Q: How does a small helical binder grip a surface where aromatic rings and prolines lie among positively charged side chains and hydroxyl groups? That is the problem at this site on a bacterial mRNA interferase.

The target sequence is: MKRGELWWASLPTPRGSEPGFRRPVVIVQSDMFTRSHIRTVIVAVVTTNVGLAEAPGNVMLTRGRNRLPKDSVINVSQVLTLDKSFLAGRVGHVSPRELAMLENGLRLVLAL

The starting minibinder is: MRFEDVTEEDLRNMSQGDFFDLIDAMADKIEALVALAKSIPDKKSAKYLATAAETKELIALNNRHMDIYRELHPNN

Predicted complex (target, then binder):
């Protein structure tokens, strides 16, 4: 698991029902924390609702072989902390350019 | 096509892109239903209970479609 990797995740519901529902995410946690004994990983939600690319800080992802199979948007305003076991399958990884945009988008939305 | 009308044969023949769209649409609907349930003050009302039941059924369906698709396409 590395920052910028795209995964299918099982997102919990407020009711705490198991299993959660399946949705694609991108890892935003630093690799140093992810490699540690911490049980959790911080992710942002990814959606095919490409109209969300107009929101400040959101990142347009181009479809591709080692990426998602559809053009998508990283929603930097929808950030979650998940148990690492909720990441069910690796789909791909964002490009270096998309990773830089993601980092800038997170700085923007968090006022850092 | 309604989410519950998607068959195992549909999933067998479905491209990765179309499957991604299906799961993403289901996830969006689940999040909308969760938000609707949260907005209903009376958690014993018929409206709340129907919303919660629809949410539970759609989550089960989302997981079932994912599990079936991964079984049918083990290298995806």
């Amino acid at each position: 698991m590395k920052r910028g990797e795209l995964w299918w995740a099982s997102l919990p519901t407020p009711r705490g029902s198991e299993p959660g529902f399946r949705r694609p995410v991108v890892i935003v946690q630093s690799d140093m924390f992810t490699r540690s004994h911490i049980r959790t990983v911080i992710v942002a939600v990814v959606t095919t609702n490409v109209g969300l690319a107009e929101a400040p800080g959101n990142v347009m992802l181009t479809r591709g072989r080692n990426r998602l199979p559809k053009d998508s948007v990283i929603n930097v305003s929808q950030v979650l902390t998940l148990d690492k076991s909720f990441l069910a399958g690796r789909v791909g990884h964002v490009s270096p350019r998309e990773l830089a945009m993601l980092e800038n988008g997170l700085r923007l939305v968090l006022a850092l | 096509m309604r989410f519950e009308d998607v068959t195992e044969e549909d999933l067998r023949n479905m491209s990765q892109g179309d499957f991604f769209d299906l799961i993403d649409a289901m996830a969006d609907k689940i999040e909308a239903l969760v938000a609707l349930a949260k907005s209903i003050p009376d958690k014993k009302s018929a409206k709340y209970l129907a919303t919660a039941a629809e949410t539970k059924e759609l989550i089960a369906l989302n997981n079932r479609h994912m599990d079936i698709y991964r079984e049918l396409h083990p290298n995806n």

A: It has to cover greasy surface without leaving polar groups buried and unpaired. The structures and outcomes here are computed rather than measured, so they are plausible but unverified.

Q: Take each mutant against the best design so far. Binder Met66, in helix 3, rests against target Trp8 and Arg22. Would Met66 to Arg be considered an affinity-maturing change?

A: No, it sharply erodes predicted affinity, and no reliable bound arrangement emerges. A positive charge beside target Arg22 probably brings repulsion where methionine offers nonpolar contact.

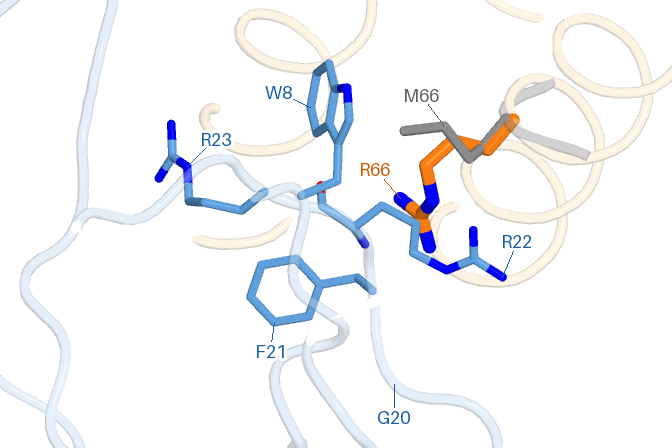
Met66 to Arg is overlaid on the earlier pose, with the old side chain gray, the new one orange, and target residues including Trp8 and Arg22 blue. Here and below, any dashes link polar atoms that lie close in one sampled model; the text goes by what most predictions agree on, which may be fewer bonds.

Q: Binder Glu31, in helix 2, touches target Phe21, forms a salt bridge with Arg23 and hydrogen-bonds to Gln78. What's the binding outcome of Glu31 to Trp?

A: A large predicted reduction, with the binder's placement left uncertain. Tryptophan cannot pair with the arginine's charge, and may also be too bulky.

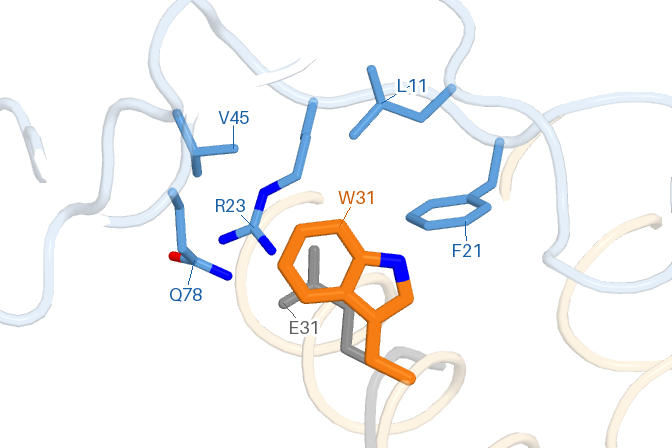
Glu31 to Trp is shown near target Phe21, Arg23 and Gln78.

Q: Binder Asp24, in helix 2, pairs with target Arg23 and hydrogen-bonds to Thr47 and Thr48. Could Asp24 to Asn weaken the interaction?

A: Unlikely; predicted binding stays similar, and the mutation is not kept. Asparagine hydrogen-bonds to target Arg23 and lies against Pro24, Thr47 and Thr48, suggesting that the charge here is dispensable.

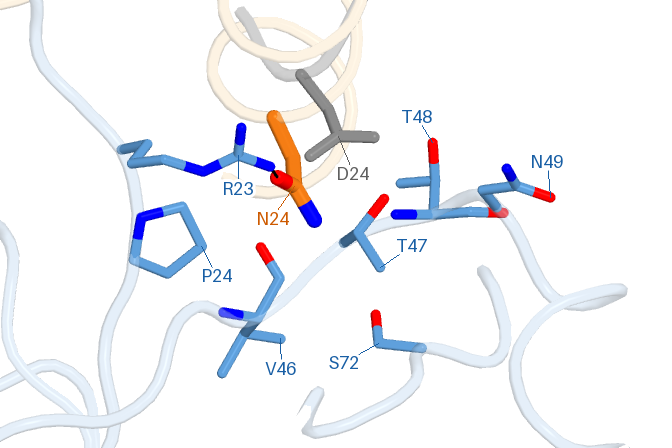
Asp24 to Asn is shown near target Arg23, Pro24, Thr47 and Thr48.

Q: Back at binder Glu31, with its links to target Phe21, Arg23 and Gln78, would you expect Glu31 to Leu to destabilise the complex?

A: Yes, the modelled complex is greatly destabilised, with no dependable docking. Two hydrophobic replacements of different sizes both fail, which points to the loss of glutamate's polar bonds.

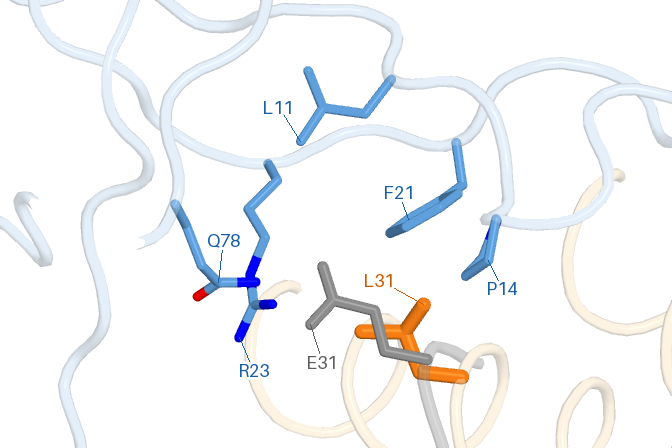
Glu31 to Leu is shown near target Phe21, Arg23 and Gln78.

Q: Binder Asp24 still bonds to target Arg23, Thr47 and Thr48. Would Asp24 to Thr mature affinity?

A: Yes, predicted affinity rises greatly, making this the best design so far. Threonine gives up those bonds and nestles against target Pro24, Thr47 and Thr48. Its branched, methyl-bearing side chain may fit better than aspartate or asparagine. Binder Phe19 also reaches target Trp8, but it does so with asparagine too, so that alone is an unlikely explanation.

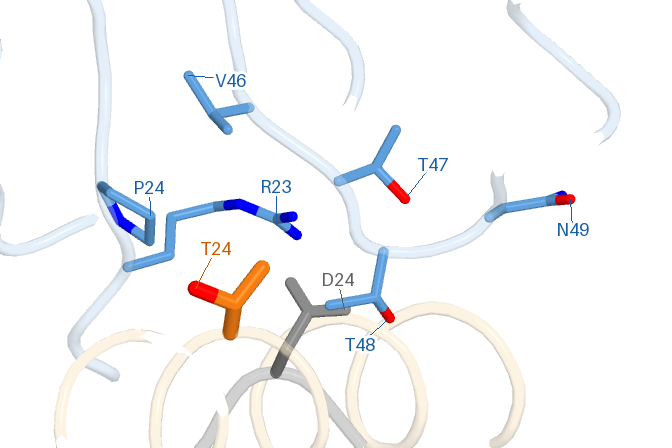
Asp24 to Thr is shown near target Pro24, Thr47 and Thr48.

Q: With Thr24 carried forward, binder Ile23 in helix 2 touches target Trp8 and Arg22. What's the binding outcome of Ile23 to Leu?

A: A predicted reduction. Leucine keeps target Trp8 but loses Arg22, and a new hydrogen bond from binder Tyr48 to target Arg15 does not compensate. Where the side chain branches seems to matter.

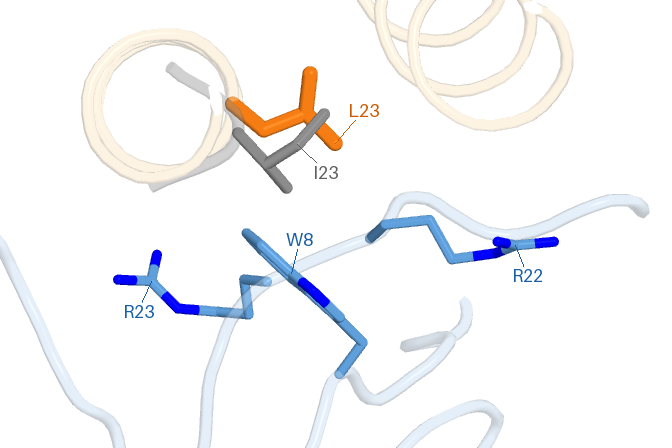
Ile23 to Leu is shown near target Trp8 and Arg22.

Q: Binder Met66 still lies on target Trp8 and Arg22. Could Met66 to Phe weaken the interaction?

A: Unlikely; it is predicted to strengthen it, and Phe66 is carried forward. The partners are unchanged, but a rigid, neutral ring may cover the flat tryptophan and arginine groups better than a flexible chain.

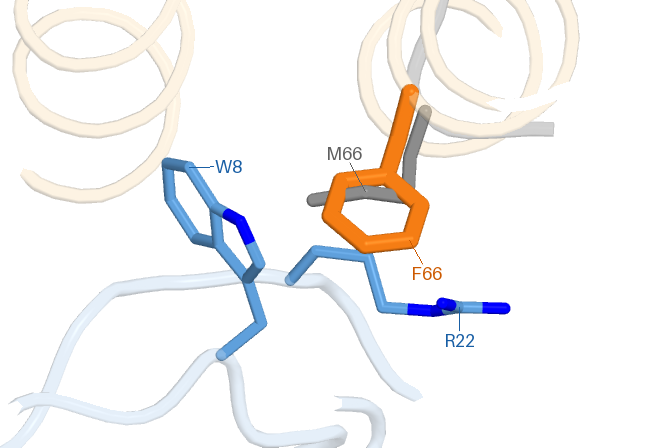
Met66 to Phe is shown near target Trp8 and Arg22.

Q: Binder Gln16, in helix 2, touches target Pro69 in the starting design but now has no steady partner. Would you expect Gln16 to Phe to destabilise the complex?

A: No, the modelled complex is stabilised, and this becomes the best design so far. The ring meets target Trp8, Pro69 and Val91, probably extending the hydrophobic interface. Nearby contacts shift too, with binder Asp21 gaining a hydrogen bond to target Thr48.

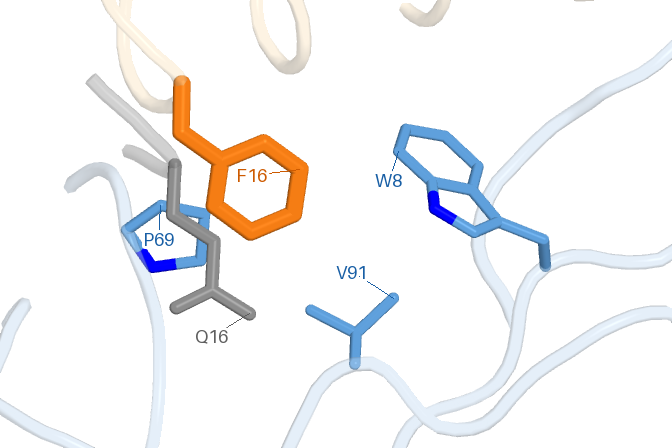
Gln16 to Phe is shown near target Trp8, Pro69 and Val91.

Q: With that binder ring on target Trp8, Pro69 and Val91, would Phe16 to Leu be an affinity-maturing change?

A: No, it erodes predicted affinity, so Phe16 stays. Leucine only grazes target Trp8, and binder Asp21 loses its salt bridge to target Lys70. Being greasy is apparently not enough without the ring's reach.

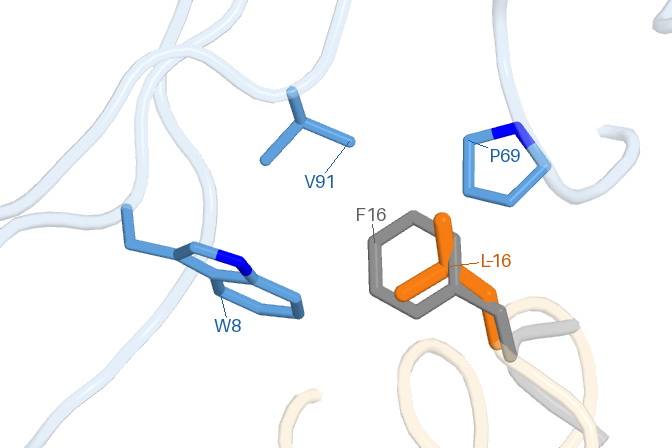
Phe16 to Leu is shown near target Trp8, Pro69 and Val91.

Q: Binder Ile23 still spans target Trp8 and Arg22. What's the binding outcome of Ile23 to Glu?

A: A large predicted reduction. Glutamate touches target Trp8 but makes no salt bridge with Arg22, and binder Phe16 slips off that tryptophan. Burying an unpaired charge is the likely cost.

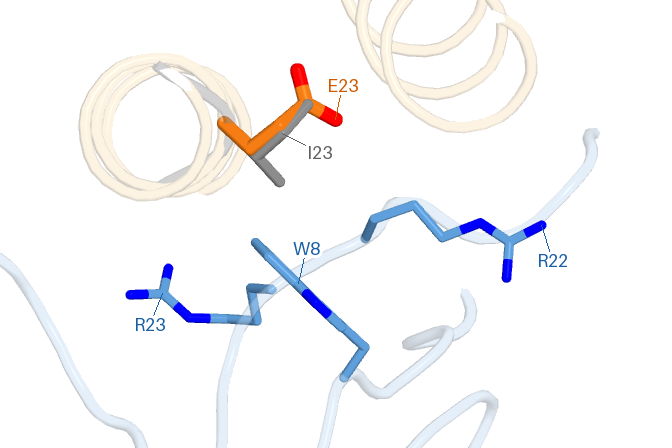
Ile23 to Glu is shown near target Trp8 and Arg22.

Q: Binder Phe20, in helix 2, sits among target Trp8, Pro24, Thr48, Leu68, Pro69, Lys70 and Val91. Could Phe20 to Ile weaken the interaction?

A: Yes, it is expected to weaken it severely. Isoleucine retains only target Trp8, Pro69 and Val91, probably leaving much of the pocket unfilled.

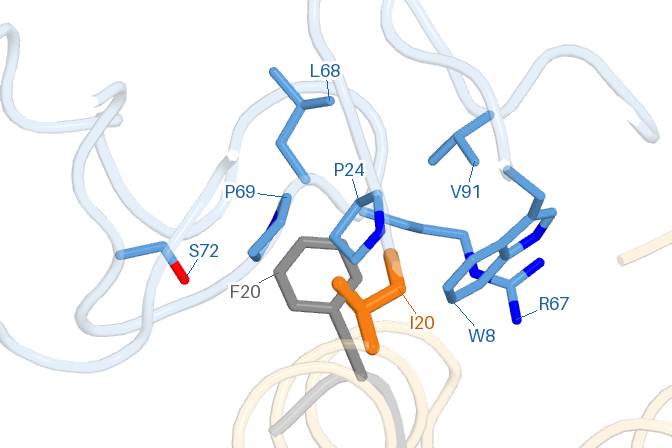
Phe20 to Ile is shown near target Trp8, Pro24, Leu68, Pro69 and Val91.

Q: Binder Asp67, in helix 3, forms a salt bridge with target Arg22. Would you expect Asp67 to Trp to destabilise the complex?

A: No, computed stability stays about the same, and Asp67 remains. Tryptophan finds no lasting partner, so the salt bridge seems to contribute little, perhaps because water competes for it.

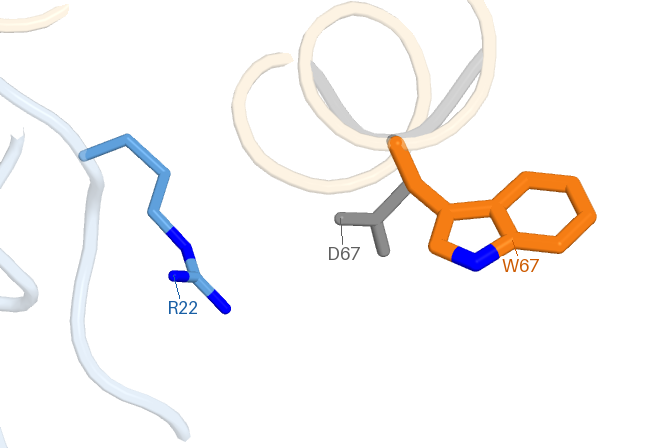
Asp67 to Trp is shown near target Arg22.

Q: Binder Asn63, in helix 3, hydrogen-bonds to target Arg22 and the backbone of Gly20. Would Asn63 to Leu mature affinity?

A: No, predicted affinity stays flat, so it is not adopted. Leucine leans on target Pro19 and Arg22, while binder Asp67 loses its salt bridge. New packing may roughly offset the lost polar bonds.

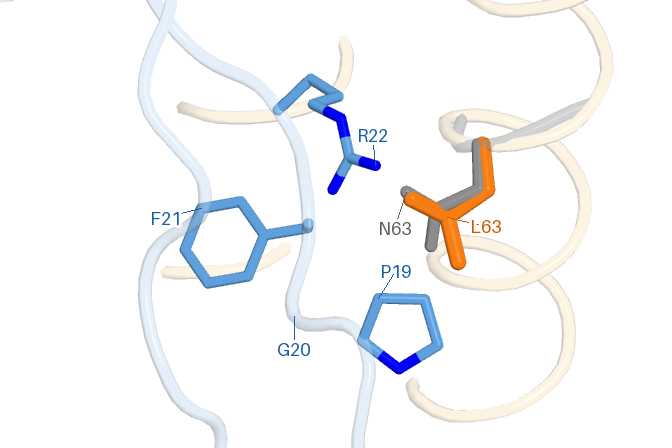
Asn63 to Leu is shown near target Pro19, Gly20 and Arg22.

Q: Binder Val34, in helix 2, touches Pro14 in a target loop. What's the binding outcome of Val34 to Leu?

A: No meaningful shift is predicted, and valine stays. Leucine adds contact with target Thr13, while binder Phe20 loses target Val91, possibly an even trade.

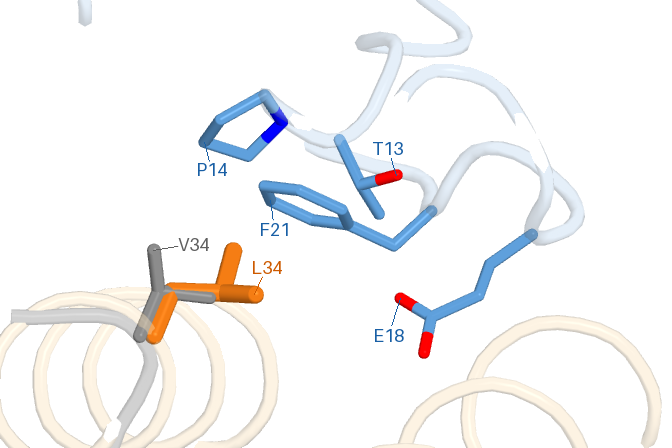
Val34 to Leu is shown near target Thr13 and Pro14.

Q: Binder Phe19, in helix 2, rests on target Trp8. Could Phe19 to Tyr weaken the interaction?

A: Unlikely; modelled binding stays similar, and Phe19 remains. Tyrosine preserves the ring contact, and its hydroxyl appears to find no target partner.

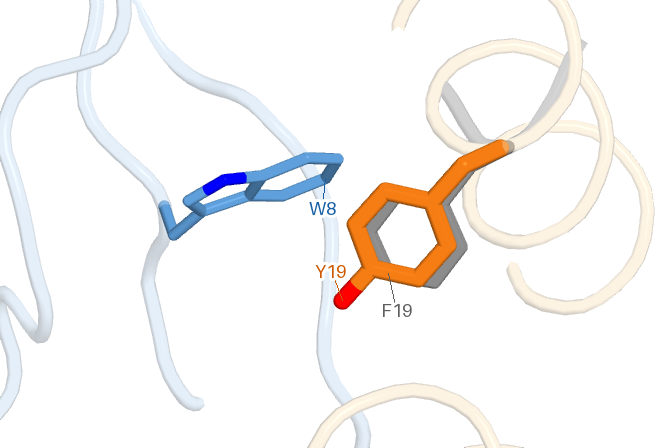
Phe19 to Tyr is shown near target Trp8.

Q: Binder Ile30, in helix 2, lies against target Phe21. Would you expect Ile30 to Gln to destabilise the complex?

A: Yes, the complex is predicted to be less stable. Glutamine still reaches target Phe21, but a polar amide is probably a poorer match for that ring than a hydrocarbon.

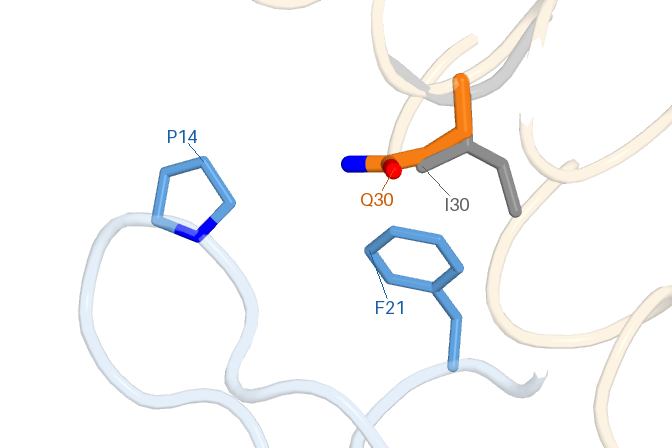
Ile30 to Gln is shown near target Pro14 and Phe21.

Q: Returning to binder Ile23, against target Trp8 and Arg22, would Ile23 to Trp count as affinity-maturing?

A: No, it erodes predicted affinity. Tryptophan touches target Trp8, Arg23 and Pro24 and hydrogen-bonds to the Arg22 backbone, but binder Phe19, Phe20 and Asp21 each lose a contact. Its bulk may shift the binder at its neighbours' expense, despite new contacts along helix 3.

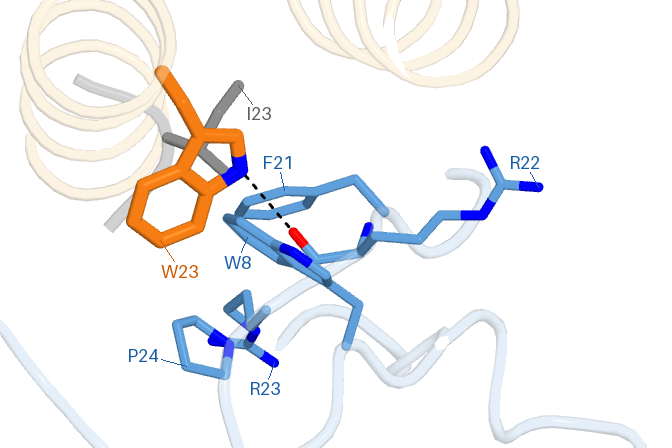
Ile23 to Trp is shown near target Trp8, Arg22, Arg23 and Pro24.

Q: Binder Phe20 still fills the pocket lined by target Trp8, Pro24, Leu68 and their neighbours. What's the binding outcome of Phe20 to Tyr?

A: No meaningful shift in predicted binding, so Phe20 stays. Tyrosine keeps most contacts, losing target Leu68 and hydrogen-bonding to Ser72. That bond may only repay the cost of taking the hydroxyl out of water.

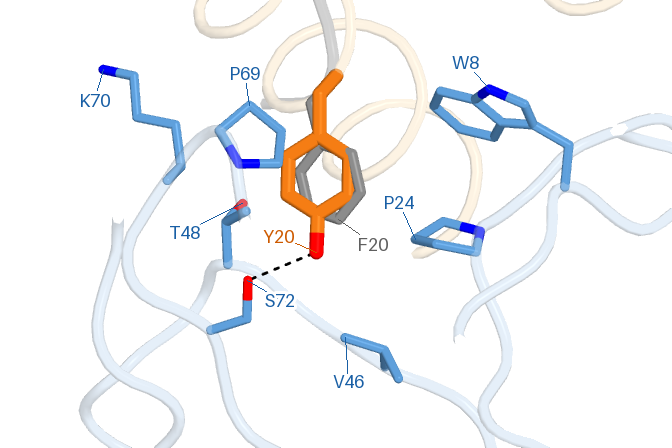
Phe20 to Tyr is shown near target Trp8, Pro24, Pro69 and Ser72.

Q: Which design is best overall?

A: The one combining Gln16 to Phe, Asp24 to Thr and Met66 to Phe. It is predicted to bind far better than the start, with a confidently modelled interface.

Its sequence is: MRFEDVTEEDLRNMSFGDFFDLITAMADKIEALVALAKSIPDKKSAKYLATAAETKELIALNNRHFDIYRELHPNN

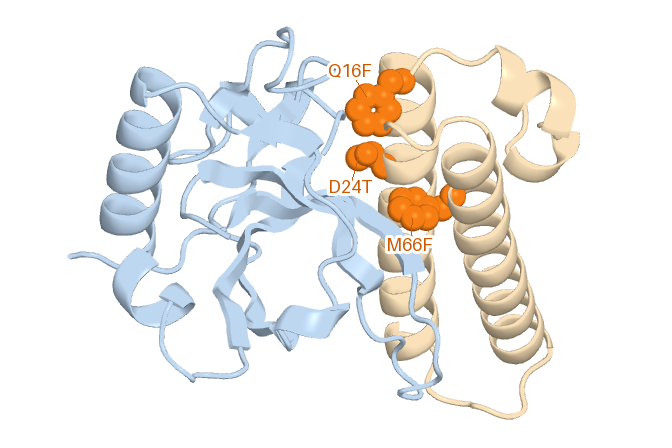
The final complex has the target pale blue and the binder pale orange, with binder Phe16, Thr24 and Phe66 as orange spheres.

Q: What does this target want from a binder?

A: The predictions favor a hydrophobic cluster around target Trp8: phenylalanine at binder positions 16 and 66, phenylalanine or tyrosine at 19 and 20, and isoleucine at 23. Further along helix 2, they favor binder Thr24 against target Pro24, Thr47 and Thr48, binder Ile30 on target Phe21, and binder Glu31 paired with target Arg23 and Gln78. Binder positions 34, 63 and 67 each tolerate the one replacement tried.

They argue against smaller aliphatic side chains at binder positions 16 and 20, a change of shape or charge at 23, a polar side chain at 30, a hydrophobic one at 31, and a positive charge at 66.